Substitutions in a minibinder against Cas2

The target is the bacterial CRISPR-associated endoribonuclease Cas2.

Target sequence: MINNSIDIMRMIVFFDLPTITVKNKRDYVRFRKFLIKDGFDMIQWSVYCRIIAGKDSEESHFKRIKDNLPPEGSVRCLTVTEKQYASIEILVGKPKRQEIKVGGTQLLLF

Starting binder: SEEETDRKIARVMEEFMREGRLPQAGFLAELLLASARERERRSGEPPSPRMRRSMARAREVLRAARRQ

Folding the sequences together gives this model.
């Protein structure tokens, strides 16, 4: 009997946003606050992660990210299974409040 | 599928390497290696030839990222 029950996933968001101008920095803060409100936690600098339940939840979160993209830079989204994610020991650290320069308007879903 | 996800991880890892974003590439390299170990533990089967090549590359990426 093969057990293929994998329901829990993690969506990982990487962003690289400019921080040169005051506007860039405001857009950065706004995007970070959006991710936190949408249930993402910081794994490391500019890398955020959220548990999601199934494909419909993935599509919902991706759409909200798309609707909240900052005007410049890049944002990349990657979804993995919880089993794949749980094996990563360095992801257990939770550095909060450390935000440093990233930037752009390219959204990539892999 | 888990194999498709591993290919996506490897692809994004290489994109970060090309951009010089070693910390992010290193994170993905660790994720790829963890994914491979978990799948092997669960299935009892060795990684595929493609996965072995990706794992070897991930180790190179980690070495580069740790030199930062």

Every structure and binding outcome described here was computed, and none was measured.

1. Lysine in place of binder Arg21 and valine in place of Phe27 were predicted to make the design bind more weakly, so the starting sequence remained the parent. Lys21 kept the loop's salt bridge to target Asp16. On helix 2, Phe27 had touched target Ile12, Phe14, Ile43, Gln44 and Val47, whereas valine reached only Phe14 and Gln44. Lost hydrophobic coverage is a likely cause, though neither substitution was isolated.

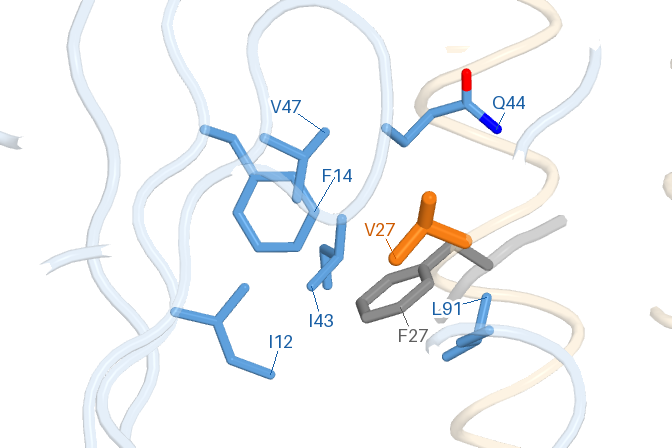
Valine (orange) in place of binder Phe27 (gray), with target residues including Ile12, Phe14 and Ile43 in blue. The close-ups each come from a single predicted structure, whose polar contacts are dashed; the text counts only contacts that most of the models share.

2. Glycine in place of Pro23, early in helix 2, was computed to be favorable and entered the parent. Proline had only grazed target Gln44, while the glycine backbone hydrogen-bonded to it. Neighboring binder Gln24 also gained hydrogen bonds to the backbone of target Phe15 and Ser46. Removing the proline ring frees a backbone NH and relaxes the chain, which may have let this turn settle against the target.

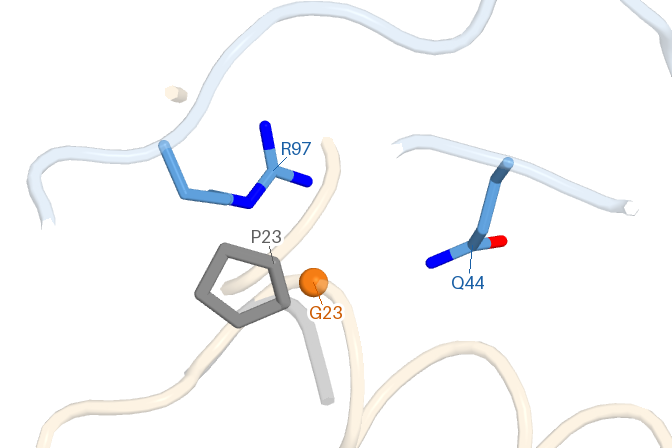
Glycine in place of binder Pro23, with target Gln44 and Arg97.

3. Serine in place of Arg67 left predicted binding essentially unchanged and was not kept. Neither residue, at the end of helix 3, made a lasting contact with the target.

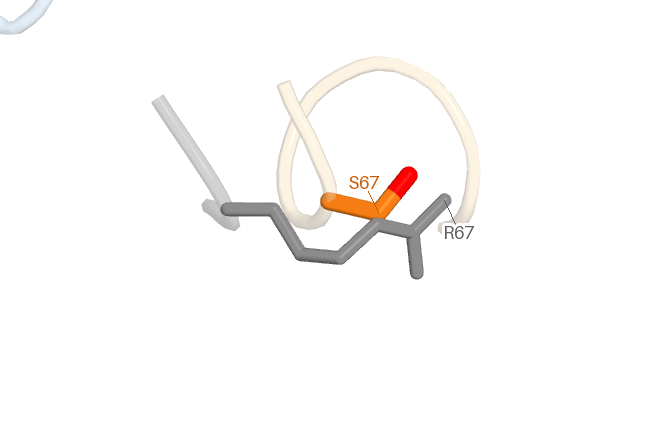
Serine in place of binder Arg67, with no target residue near enough to show.

4. With leucine in place of Phe27, the design was predicted to bind far worse, and the parent stood. The ring had contacted target Ile12, Phe14, Ile43, Val47 and Ile88, of which leucine retained only Phe14. Binder Gly23 also lost its bond to target Gln44. Hydrophobicity alone was apparently insufficient, and this patch seems to need a broad, flat ring to span it.

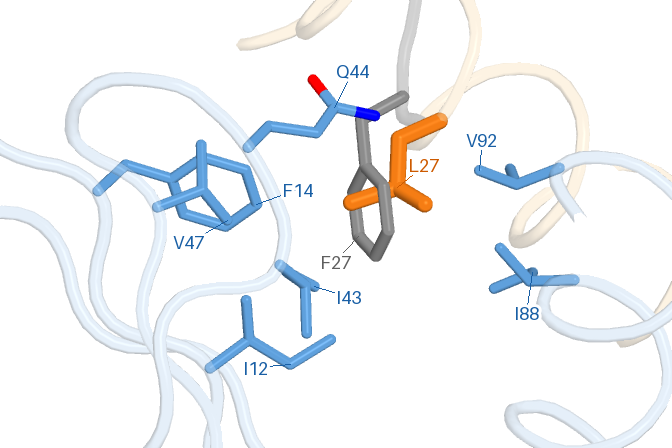
Leucine in place of binder Phe27, near target Ile12, Phe14, Ile43, Val47 and Ile88.

5. Serine in place of Thr5, together with alanine in place of Gly26, gave a design predicted to bind more tightly, which became the parent. On helix 1, Ser5 hydrogen-bonded to target Gln84, which threonine had merely brushed. Ala26 had no persistent target contact but may have steadied helix 2, since alanine favors helices more than glycine does. Either could account for the gain.

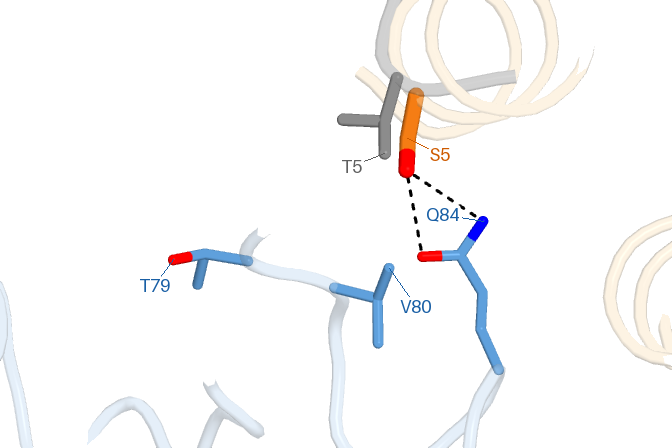
Serine in place of binder Thr5, with target Thr79, Val80 and Gln84.

6. This round put asparagine in place of Glu2, glutamate in place of Asp6, leucine in place of Glu19 and glutamate in place of Gln24. The set was computed to be strongly unfavorable and was dropped. Positions 2 and 19 lost salt bridges to target Lys83 and Arg76, and position 6 lost its hydrogen bond to target Gln84. Glu24 still lay against target Phe14 but no longer bonded to the target backbone, perhaps because a carboxylate lacks glutamine's hydrogen-bond donor.

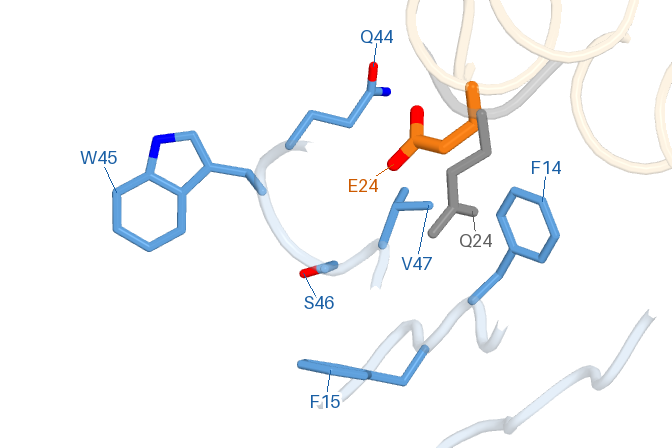
Glutamate in place of binder Gln24, near target Phe14, Phe15 and Ser46.

7. A variant with isoleucine in place of both Glu2 and Gln24, and lysine in place of both Glu19 and Arg21, was predicted to bind worse and was set aside. Both lysines formed salt bridges with target Asp16, but the bridges from positions 2 and 19 to target Lys83 and Arg76 disappeared. Ile24 touched target Phe14 and Val47, yet its side chain could not replace glutamine's hydrogen bonds. The new contacts apparently did not cover the losses.

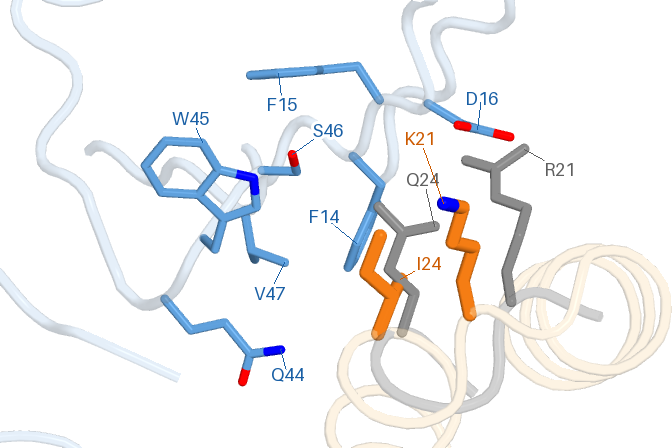
Isoleucine in place of binder Gln24 and lysine in place of Arg21, near target Phe14, Asp16 and Val47.

8. Aspartate in place of Glu15, glutamine in place of Phe16, threonine in place of Phe27 and aspartate in place of Arg42 were computed to be highly unfavorable and were discarded. No reliable binding arrangement emerged, so the new contacts are unknown. In the parent, Glu15 had paired with target Arg76, Arg42 had sat near target Lys83, and both phenylalanines had pressed against target Phe14. Making those rings polar side chains plausibly removed much of the hydrophobic interface.

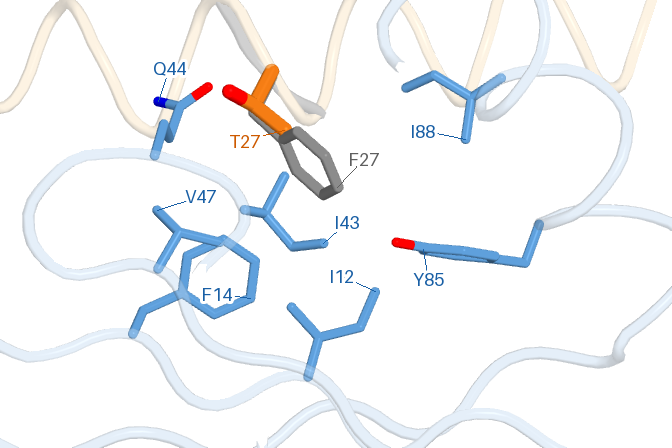
Threonine in place of binder Phe27, overlaid on the parent's pose near target Ile12, Phe14 and Ile43.

9. With proline in place of Gly23 and serine in place of Pro46, the binder was predicted to bind much more weakly, and neither was kept. The hydrogen bonds gained in round 2 vanished, again implicating proline at position 23. Binder position 46, in a loop, had no stable target contact either way.

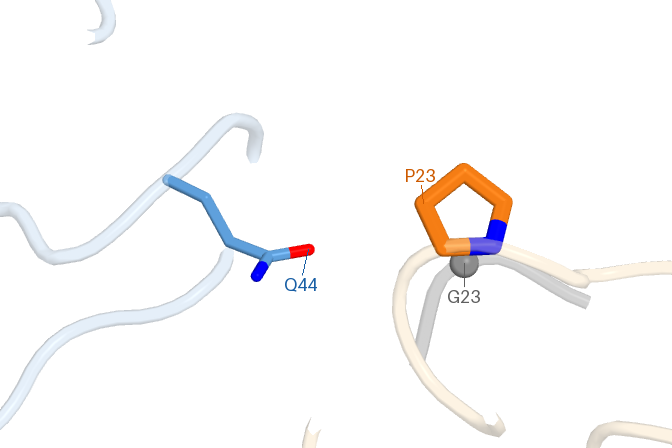
Proline in place of binder Gly23, with target Gln44.

10. Tyrosine in place of Phe16 and arginine in place of Ser35 were computed to be very unfavorable, leaving the parent unchanged. Phe16 had rested on target Phe14 and Arg76, and Ser35 on target Gln84. Both replacements are larger and might have crowded these sites, but the variant could not be placed with confidence, so its contacts offer no explanation.

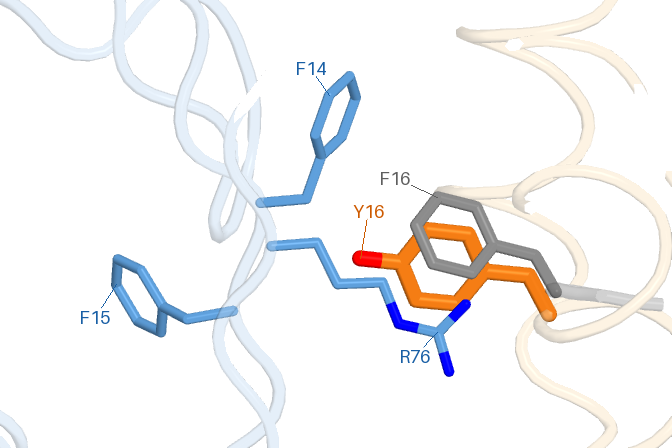
Tyrosine in place of binder Phe16, with target Phe14, Phe15 and Arg76.

11. This round combined tyrosine in place of Glu19, phenylalanine in place of Glu30, serine in place of Ala34 and glutamine in place of Arg42. The variant was predicted to bind far worse and was dropped, and its placement on the target was uncertain. Losing the Glu19 bridge to target Arg76, adding bulk near target Ile88, or putting a hydroxyl where Ala34 had met target Ser87 and Ile88 could each have contributed.

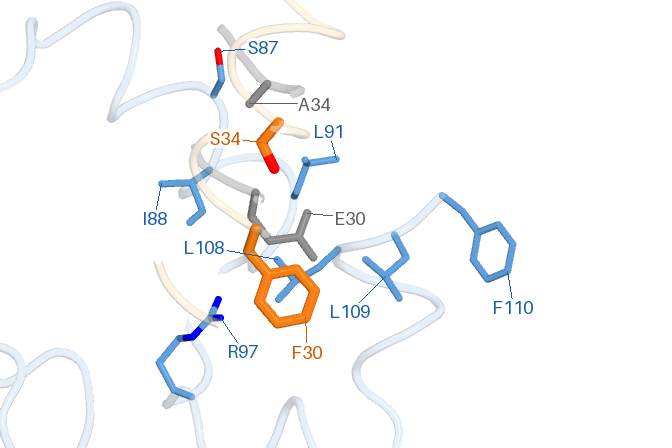
Serine in place of binder Ala34 and phenylalanine in place of Glu30, near target Ser87, Ile88 and Leu91.

12. Leucine in place of Val12, alanine in place of Glu30, threonine in place of Ser43 and isoleucine in place of Met51 were computed to be favorable, and all entered the parent. Val12 had only skimmed target Arg76, whereas the longer leucine reached target Phe14. Glu30 had brushed target Ile88, while alanine sat against target Phe110. Positions 43 and 51 made no regular target contact, so added nonpolar packing is a plausible explanation, although no substitution was tested separately.

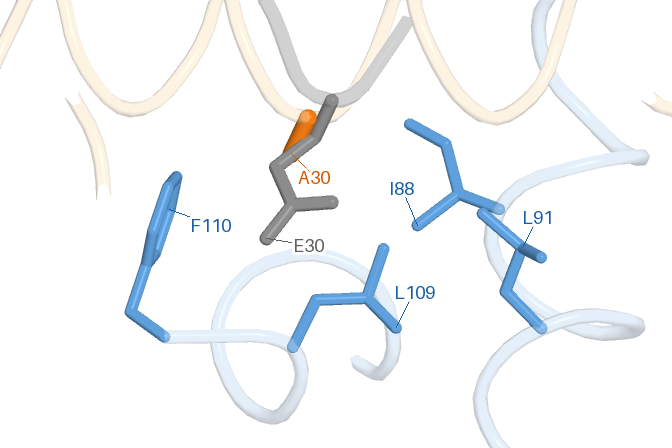
Alanine in place of binder Glu30, with target Ile88, Leu91, Leu109 and Phe110.

13. With threonine in place of Asp6 and glutamate in place of Gln24, the design was predicted to bind much more weakly and was not retained. Position 6 gave up only a marginal contact with target Gln84. Position 24 again lost its bonds to the backbone of target Phe15 and Ser46, making it the likelier cause.

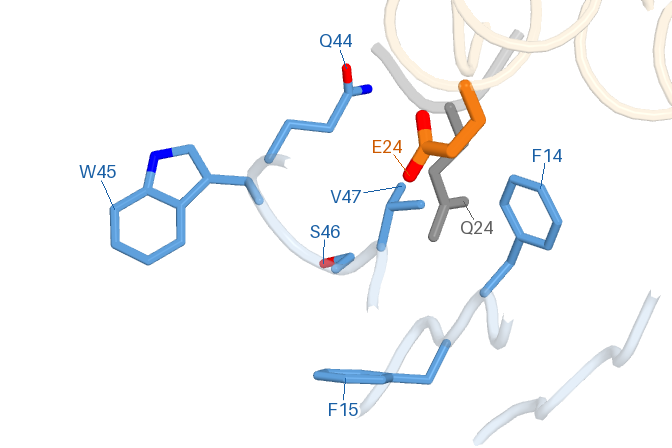
Glutamate in place of binder Gln24, beside target Phe14, Phe15 and Ser46.

14. Alanine in place of Ser35, on helix 2, was computed to be unfavorable, so serine stayed. Alanine still touched target Gln84 but lost the hydrogen bond to it, suggesting that the hydroxyl mattered. Binder Lys8 and Arg37 also lost contact with target Leu78 and Leu91, respectively.

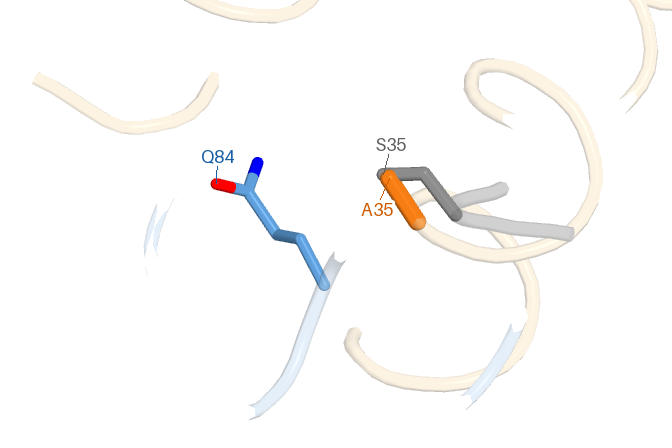
Alanine in place of binder Ser35, with target Gln84.

15. Valine in place of Leu12, histidine in place of Met17, proline in place of Gly23 and glutamate in place of Arg37 yielded a variant predicted to bind far worse, and the parent stood. Positions 12 and 37 lost their packing against target Phe14 and Leu91, while position 17 had no firm contact before or after. As in round 9, the hydrogen bonds from positions 23 and 24 disappeared, so proline probably contributed.

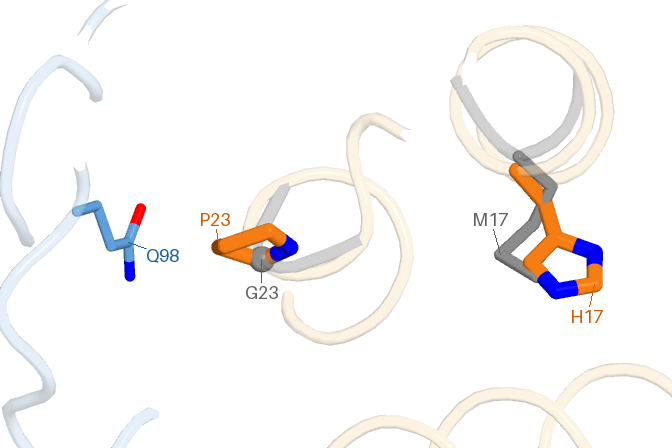
Proline in place of binder Gly23 and histidine in place of Met17, with the parent overlaid on the new pose and target Gln98 shown.

16. Tryptophan in place of Leu12 and tyrosine in place of Phe27 were computed to be strongly unfavorable and were discarded. Trp12 met target Arg76 and Leu78 instead of Phe14, and Tyr27 kept much of the hydrophobic patch but lost target Val47. The binder shifted, breaking the bonds from Ser5 to target Gln84 and from Gln24 to target Ser46. The larger side chains may not have fitted the original arrangement.

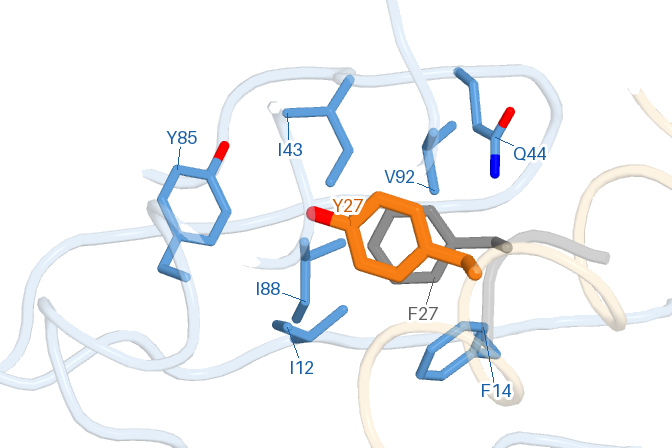
Tyrosine in place of binder Phe27, near target Ile12, Phe14, Ile43 and Ile88.

17. With tyrosine in place of Ile9, on helix 1, the design was predicted to bind much worse, so isoleucine stayed. Ile9 had lightly touched target Leu78, Val80 and Gln84. Tyrosine lay against Leu78, but the binder moved, Ser5 lost its bond to target Gln84, and Ala34 left target Ile88 and Leu91. Light contact apparently did not mean there was room for a ring.

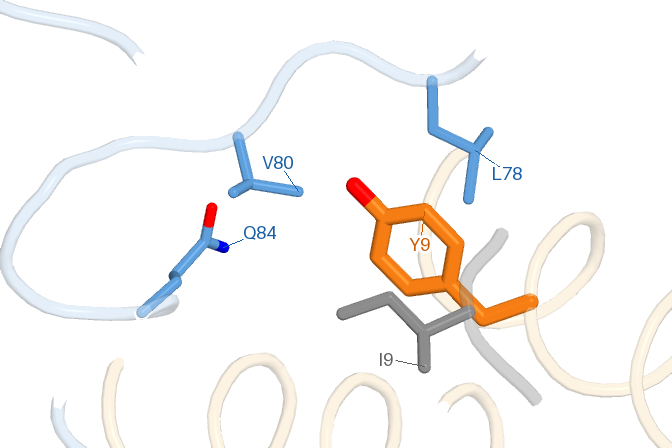
Tyrosine in place of binder Ile9, with target Leu78, Val80 and Gln84.

The best design was the parent from round 12, predicted to bind far better than the start, with a confidently modelled interface. It carried Ser5, Leu12, Gly23, Ala26, Ala30, Thr43 and Ile51.

Final binder: SEEESDRKIARLMEEFMREGRLGQAAFLAALLLASARERERRTGEPPSPRIRRSMARAREVLRAARRQ

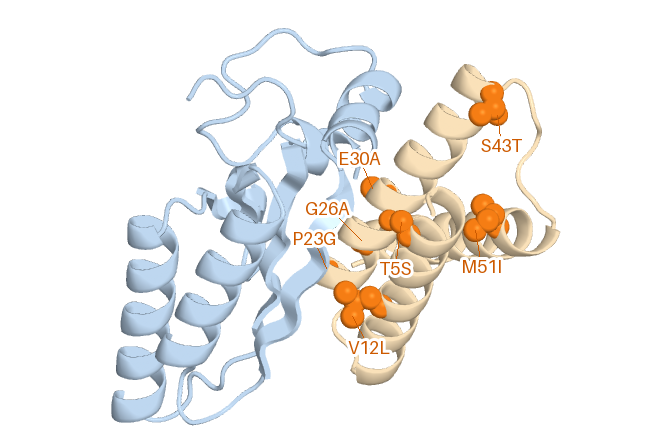
The final complex, with the target pale blue, the binder pale orange and side chains that differ from the start as orange spheres.

The predictions favor a hydrophobic center around target Phe14, built from binder Leu12, Phe16, Phe27 and Leu28. Phenylalanine was preferred at 27, where it also reached target Ile12, Ile43 and Val47. Beside this center, they favor glycine at 23 and glutamine at 24 for hydrogen bonds to target Gln44, Phe15 and Ser46.

Toward the edges, the favored design used serines at 5 and 35 to bond to target Gln84, and small nonpolar alanines at 30 and 34. Binder Glu15 and Glu19 paired with target Arg76, and binder Arg21 with target Asp16. Single substitutions support the choices at 9, 23, 27 and 35, while the others rest on combined changes or modelled contacts.

The predictions argue against proline at 23, smaller aliphatic residues at 27, tyrosine at 9 and removing the hydroxyl at 35. Less directly, they also disfavor replacing the amide at 24 or enlarging positions 12 and 27 together.